The target is a bacterial nucleotidyltransferase domain-containing protein.

Target sequence: MATGKDKQLIYKELKQYISLLRDKHIPVLEAYLFGSYATGSADEWSDIDLAIVTDKFVGDGFDFRFLLTKLARTIDSDIEPHPYLLSEFNESNPIAGEILRSGERVA

Starting binder sequence: QNEAEFDRLFKPFKDPEDLAEQATAVRRWLAWEIRHGGSPELIERIRLLRARGKEYVEELRAEKAAQ

Modelled complex:
């Protein structure tokens, strides 16, 4: 089975993506790589799961996710952004808790 | 409500292939919510948006072919 993208390329793309978001005035307080690329189980079909921690969304959460995805495609269409408000990015949210424990901080 | 979302999110796309790529990204989002127990309401909202987006891709392709 073919392996996923090189990890060094992924980090480069994620930093480019975060720079793009900040250029668009989207507040990125923290960002975490998680999922199969963080655990080393990625294959050629795997998404690059990125948690985006912010203090406010642009629009509602639905619109914000759509916008983040649209911008991600300009860098790498495999980037799957997952927005979180800072107030919900803690152990009380099971998915956020897992990201905090096993994710890799990129910003 | 779905019509308002479609008008806001998909209708501004001019290039059918760019729109098709975004519809694919929306499908990935849908799959993620299903896998991680997203609410039935959110899942249905995403599903309908994706379906309408795919219809619009075909409409734009047909319009472009007729030019």
């Amino acid at each position: 089975m073919a392996t996923g993208k090189d990890k060094q390329l992924i980090y480069k793309e994620l930093k480019q993506y975060i720079s793009l978001l900040r250029d668009k005035h989207i507040p990125v307080l923290e960002a975490y790589l998680f999922g199969s690329y963080a655990t080393g189980s990625a294959d050629e079909w795997s998404d690059i799961d990125l948690a985006i921690v912010t203090d406010k969304f642009v629009g509602d959460g639905f619109d914000f996710r759509f916008l983040l995805t649209k911008l991600a495609r300009t860098i790498d269409s495999d980037i799957e952004p997952h927005p979180y408000l800072l107030s919900e990015f803690n152990e009380s949210n099971p998915i956020a808790g897992e990201i905090l424990r096993s994710g890799e901080r990129v910003a | 409500q779905n019509e308002a979302e479609f008008d806001r999110l998909f209708k501004p796309f001019k290039d059918p292939e760019d729109l098709a790529e975004q519809a694919t990204a929306v499908r990935r989002w849908l799959a993620w919510e299903i896998r991680h127990g997203g609410s039935p309401e959110l899942i249905e909202r995403i599903r309908l948006l994706r379906a309408r987006g795919k219809e619009y891709v075909e409409e734009l392709r047909a319009e472009k072919a007729a030019q």

All structures and binding effects here are computed estimates that only experiments could confirm.

Is the Leu9Tyr/Phe13Met variant predicted to bind worse than its parent, the best design so far and here the starting binder? Yes, far worse. The binder's Leu9 packs against target Phe62 and Phe66, and its Phe13 against target Phe66 and Lys70. The variant has no reliable bound structure. A bulkier, more polar tyrosine or a flexible methionine could each upset this hydrophobic cluster.

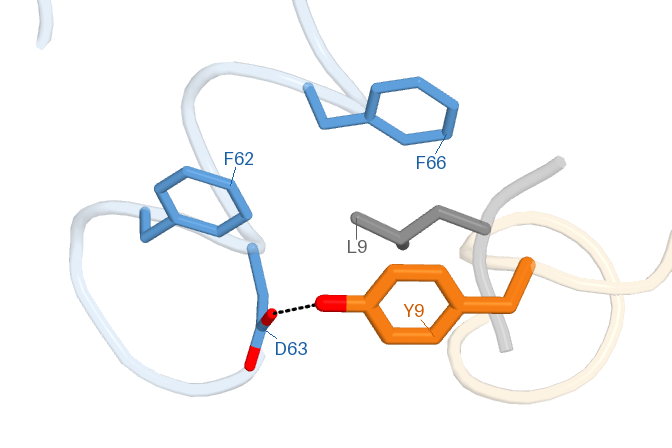
Leu9Tyr near target Phe62, Asp63 and Phe66, with the old side chain gray, the new one orange and target residues blue. Throughout, dashed lines are the polar contacts of just the one model drawn; the discussion ignores those that don't recur across predictions.

Should Glu21Tyr/Ala25Arg be considered a predicted gain in binding? No, it is a large loss, with no dependable placement on the target. The parent's Glu21 forms a salt bridge with target Arg73, which its Ala25 only grazes. The changes remove a negative charge and add a bulky positive one near that arginine, a plausible mismatch.

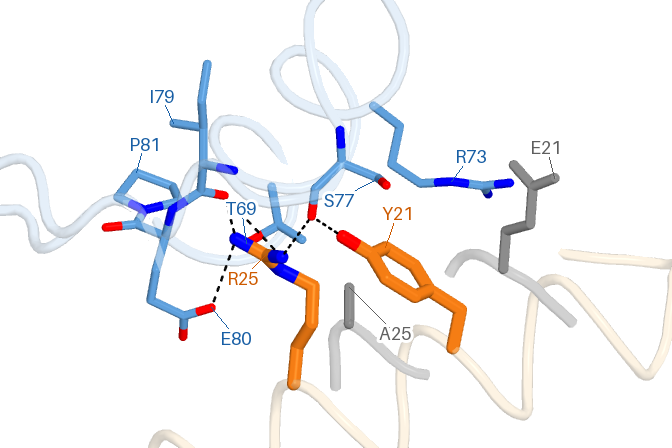
Glu21Tyr/Ala25Arg with target Thr69, Arg73, Ser77 and Glu80.

If Glu5Gln/Asp18Ala/Gln22Thr is introduced, is binding predicted to drop? Yes, sharply, and the binding mode becomes uncertain. In the parent, Glu5 rests on target Phe62, Asp18 forms a salt bridge with target Arg73, and Gln22 hydrogen-bonds to that arginine and the backbone of target Phe66. Alanine cannot keep the salt bridge, though this trial cannot separate the changes.

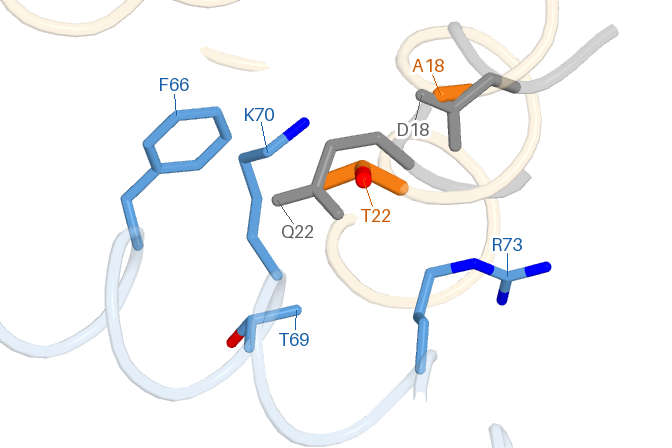
Asp18Ala/Gln22Thr with target Phe66, Thr69, Lys70 and Arg73.

Is Gln22Thr/Arg45Lys a predicted gain, a loss or neutral? A large gain, and it becomes the parent. On helix 2, the shorter Thr22 gives up the hydrogen bond to the target backbone but still packs on target Phe66 and Lys70 and hydrogen-bonds to Arg73. On helix 3, Lys45 stays against target Phe62 without arginine's salt bridge to Asp60. The binder's Phe6 now reaches Phe62 as its Glu5 and Ile46 lose contact. These shifts do not readily explain so large a gain.

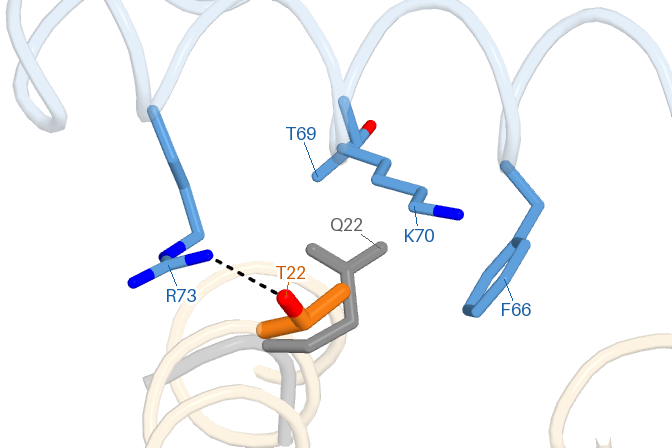
Gln22Thr with target Phe66, Thr69, Lys70 and Arg73.

Is the Phe10Leu/Lys14Glu/Glu44Ala variant predicted to bind worse than the parent? No, they are comparable, and the parent stays. Leu10 only brushes target Phe66, where the larger ring packed, while binder Ile46 regains target Phe62. Binder positions 14 and 44 make no lasting contact before or after. The ring at position 10 appears dispensable.

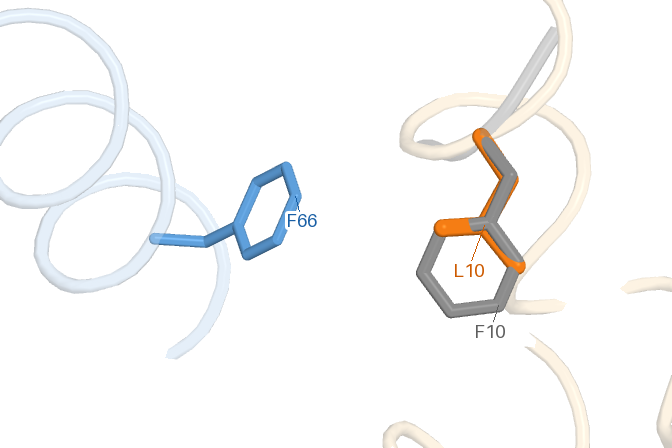
Phe10Leu beside target Phe66.

Does Glu5Gln/Glu21Gly count as a predicted gain in binding? Yes, a clear one, and both changes are carried forward. Glu5 had no stable contact, whereas Gln5 hydrogen-bonds to target Asp60 and Asp63. A neutral amide can donate to acids that would repel glutamate. Gly21 trades a salt bridge with target Arg73 for a backbone hydrogen bond to it, and binder Asp18 gains a backbone bond there too. With Gln5 and Thr22 both accepted, Asp18Ala becomes the main suspect in the third trial.

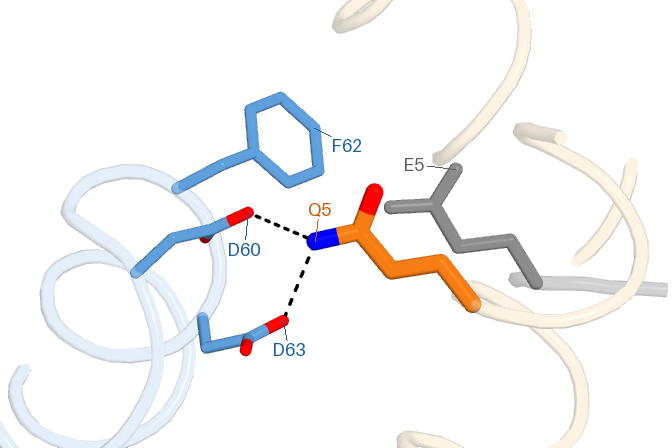
Glu5Gln with target Asp60, Phe62 and Asp63.

With Phe13Tyr/Ile46Leu in place, is binding expected to fall? Yes, steeply. In the binder's loop, Tyr13 keeps its packing on target Lys70 and adds a hydrogen bond to it, but leaves target Phe66. Leu46 meets target Phe62 as isoleucine did. The binder's Gln5 also loses its bonds to target Asp60 and Asp63, so the new polar contact may come at the expense of the wider fit.

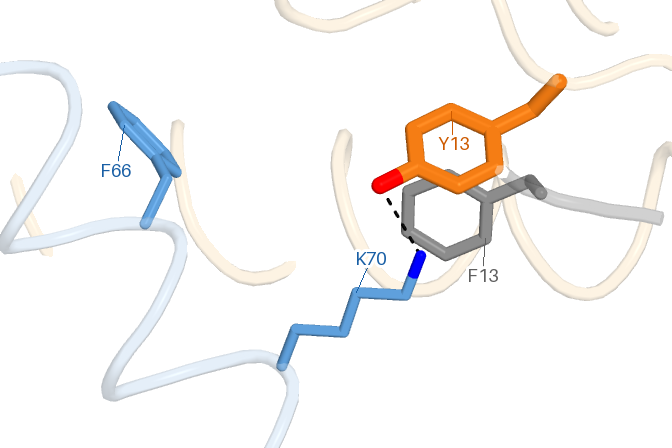
Phe13Tyr with target Phe66 and Lys70.

Does Phe13His/Lys45Arg come out as a computed gain, a loss or neutral? A large loss, leaving no trustworthy model of the complex. Histidine is smaller and more polar than the phenylalanine lying against target Phe66 and Lys70. Arg45, near target Phe62, restores a residue the starting binder accommodated, which makes His13 the likelier cause.

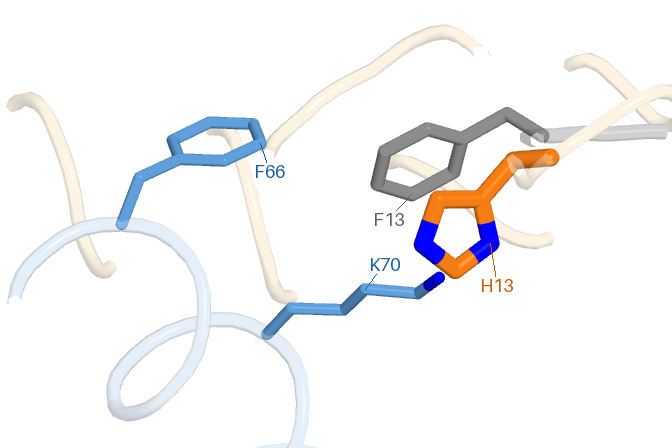
Phe13His, laid onto the parent's pose, with target Phe66 and Lys70.

Is Pro12Phe/Glu17Asp/Ala25Gly modelled as a weaker binder than the parent? Yes, much weaker, and where it sits is unclear. The parent's Pro12 and Glu17 only skim target Lys70 and Arg73, respectively, while its Ala25 packs on Arg73. Glycine removes that methyl group and may loosen helix 2, and losing proline could reshape the loop.

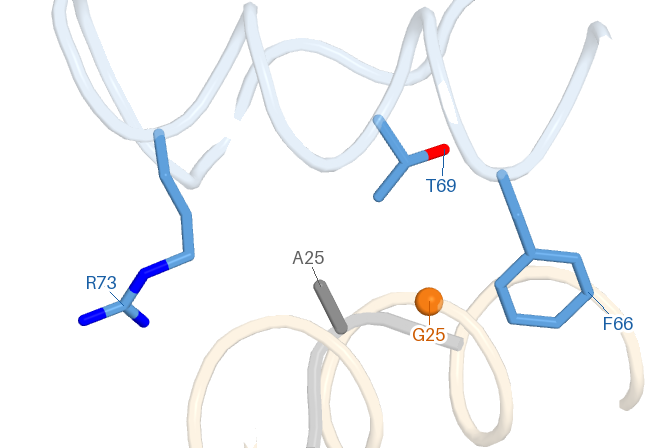
Ala25Gly with target Phe66, Thr69 and Arg73.

Should Phe13Leu/Val26Phe be considered a predicted gain? No, it loses heavily and finds no convincing bound position. The parent's Phe13 and Val26 both press on target Phe66. Moving the aromatic bulk from the loop to helix 2 may leave a gap at one site and crowd the other.

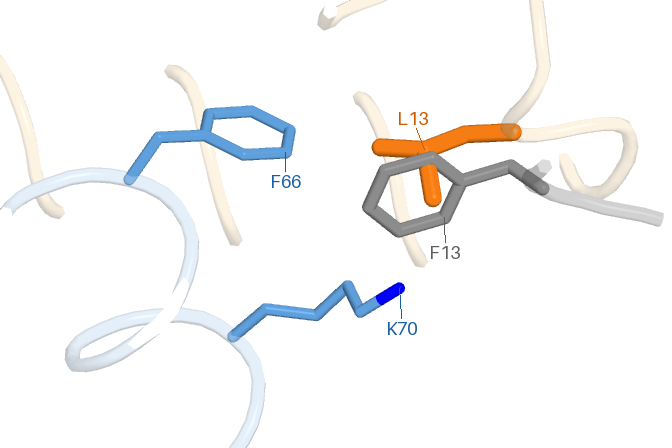
Phe13Leu with target Phe66 and Lys70.

Supposing Lys45Ser/Ile46Trp is introduced, is binding predicted to drop? Yes, a long way, and the complex cannot be modelled with confidence. Both original side chains pack on target Phe62. Serine lacks lysine's long hydrocarbon stem, and tryptophan may be too large for the space isoleucine fills.

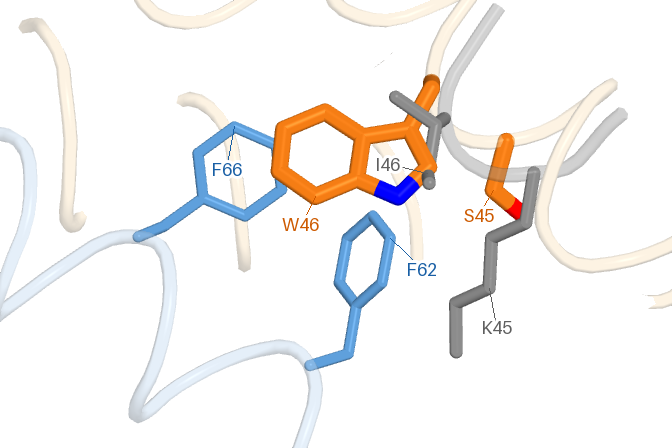
Lys45Ser/Ile46Trp with target Phe62 and Phe66.

Is Gln5Glu/Gly21Thr a gain, a loss or neutral in the predictions? A large loss, with no settled binding mode. Glu5 puts a negative charge where glutamine donated hydrogen bonds to target Asp60 and Asp63. Thr21 adds a branched side chain where the binder's backbone bonded to target Arg73. Earlier parents tolerated Glu5, so it is unlikely to be the whole explanation.

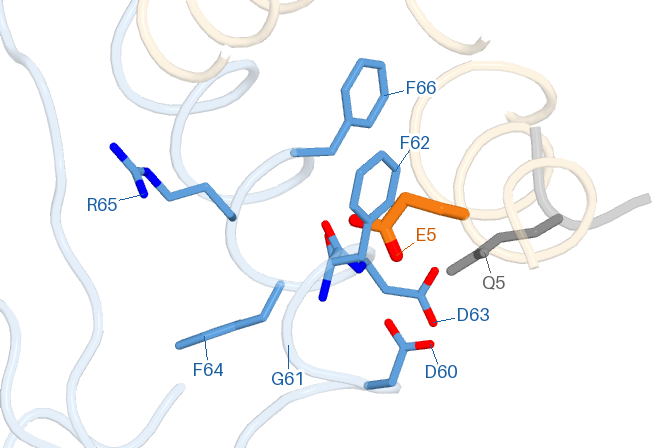
Gln5Glu, laid onto the parent's pose, with target residues Asp60 through Phe66.

Is the Phe13Gln/Trp29Tyr variant expected to bind worse than the parent? Yes, far worse, with no reliable pose. The parent's Trp29 packs on target Phe62 and Arg65 and makes a backbone hydrogen bond with target Glu80. Tyrosine offers a smaller ring there, while Gln13 removes the ring beside target Phe66, so packing probably suffers at both sites.

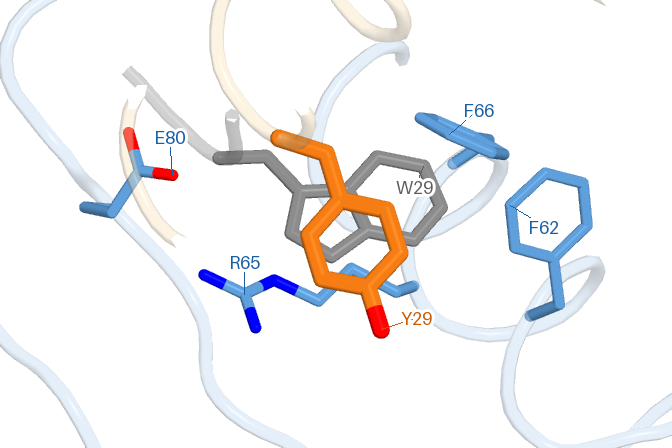
Trp29Tyr with target Phe62, Arg65, Phe66 and Glu80.

Would Phe6Val/Ala23Met/Arg50His be a predicted gain in binding? Yes, a clear gain, making it the new parent. The smaller Val6 still packs on target Phe62. Met23 lightly touches target Phe66, which alanine did not, while binder Phe10 loses its packing there. Binder position 50 has no steady contact with either residue. The contacts do not reveal which change helps.

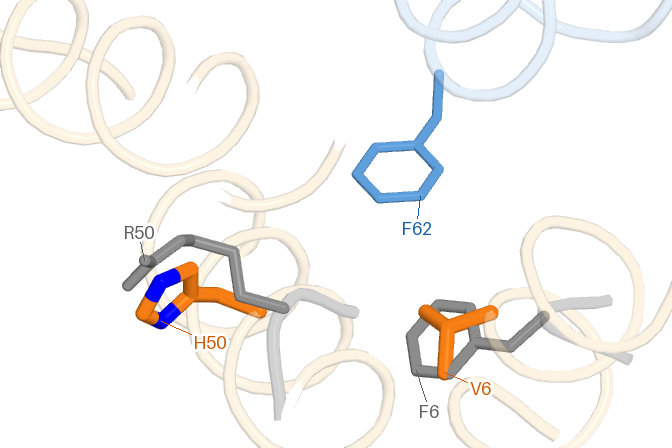
Phe6Val/Arg50His with target Phe62.

If Arg28Glu/Leu42Lys is introduced, is binding computed to fall? Yes, greatly. The parent's Arg28 forms a salt bridge with target Asp47 and hydrogen-bonds to the backbone of target Ser77. Glu28 instead brings a like charge close to Asp47. Lys42 abandons leucine's packing on target Phe62, and binder Asp18 loses its backbone bond to target Arg73. Both repulsion and lost packing probably contribute.

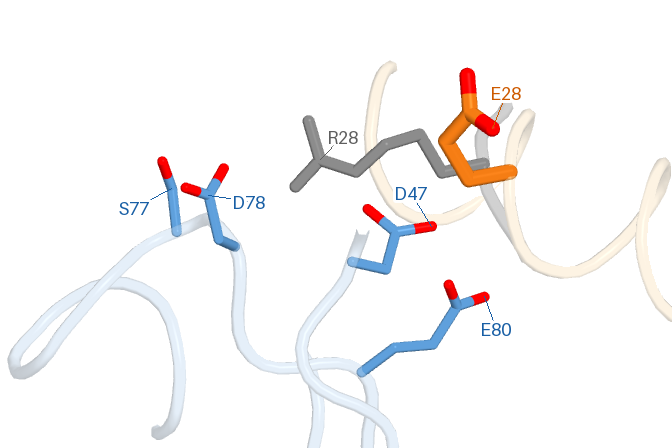
Arg28Glu with target Asp47, Ser77, Asp78 and Glu80.

Is Val6Phe/Phe13Leu a predicted gain, a loss or neutral? A large loss. Phe6 does not hold valine's contact with target Phe62, and Leu13 keeps target Lys70 but loses Phe66. The binder's Thr22 also releases target Arg73 and its Leu49 leaves Phe66, although its Phe10 returns there and its Arg8 pairs with target Asp63. Earlier parents carried Phe6, so suspicion falls more on Leu13.

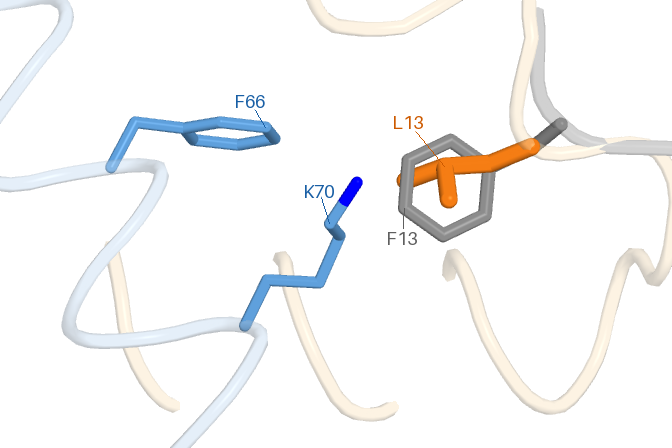
Phe13Leu with target Phe66 and Lys70.

Is the Ala25His/Leu49Tyr variant predicted to bind worse than the parent? Yes, clearly worse. Where alanine barely reached the target, His25 packs on its Thr69, Arg73, Ser77 and Glu80 and hydrogen-bonds to the backbone of Ser77 and Ile79. But Tyr49 keeps only target Phe62, losing leucine's contact with Phe66. The binder's Val6 also leaves Phe62, and its Asp18 loses the backbone bond to Arg73. The added contacts apparently do not make up for these losses.

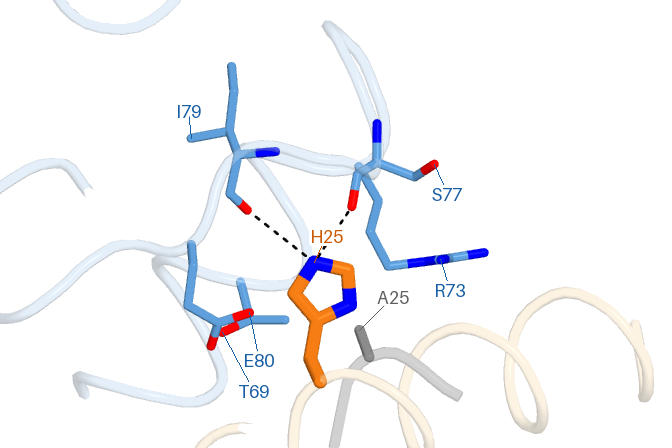
Ala25His with target Thr69, Arg73, Ser77, Ile79 and Glu80.

The best design overall carries Glu5Gln/Phe6Val/Glu21Gly/Gln22Thr/Ala23Met/Arg45Lys/Arg50His. It has a confidently modelled interface and is predicted to bind far better than the starting binder.

Final binder sequence: QNEAQVDRLFKPFKDPEDLAGTMTAVRRWLAWEIRHGGSPELIEKIRLLHARGKEYVEELRAEKAAQ

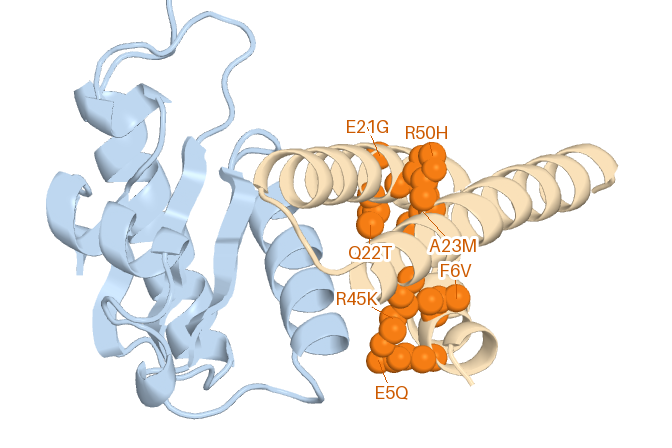
The final complex, with the target pale blue, the binder pale orange and side chains that differ from the start as orange spheres.

What does this target want from a binder? The predictions favor close hydrophobic packing around its Phe62 and Phe66, supplied by the binder's Val6, Leu9, Phe13, Val26, Trp29, Leu42, Leu49 and the stem of Lys45. The binder's Trp32 covers target His82 and Ile95 as well. Phenylalanine looks especially well suited to position 13: every variant replacing it fares far worse, although each also carries another change.

Around that core, the predictions favor matched polar groups on the binder: a neutral hydrogen-bond donor at position 5 for target Asp60 and Asp63, an acid at 18 and threonine at 22 for target Arg73, and arginine at 28 for target Asp47. Glycine at 21 and alanine at 25 are the preferred residues among those tried. The things to avoid appear to be negative charge facing the target's aspartates, larger aromatic rings at binder positions 9, 26, 46 and 49, and new polar contacts bought at the cost of packing on target Phe66.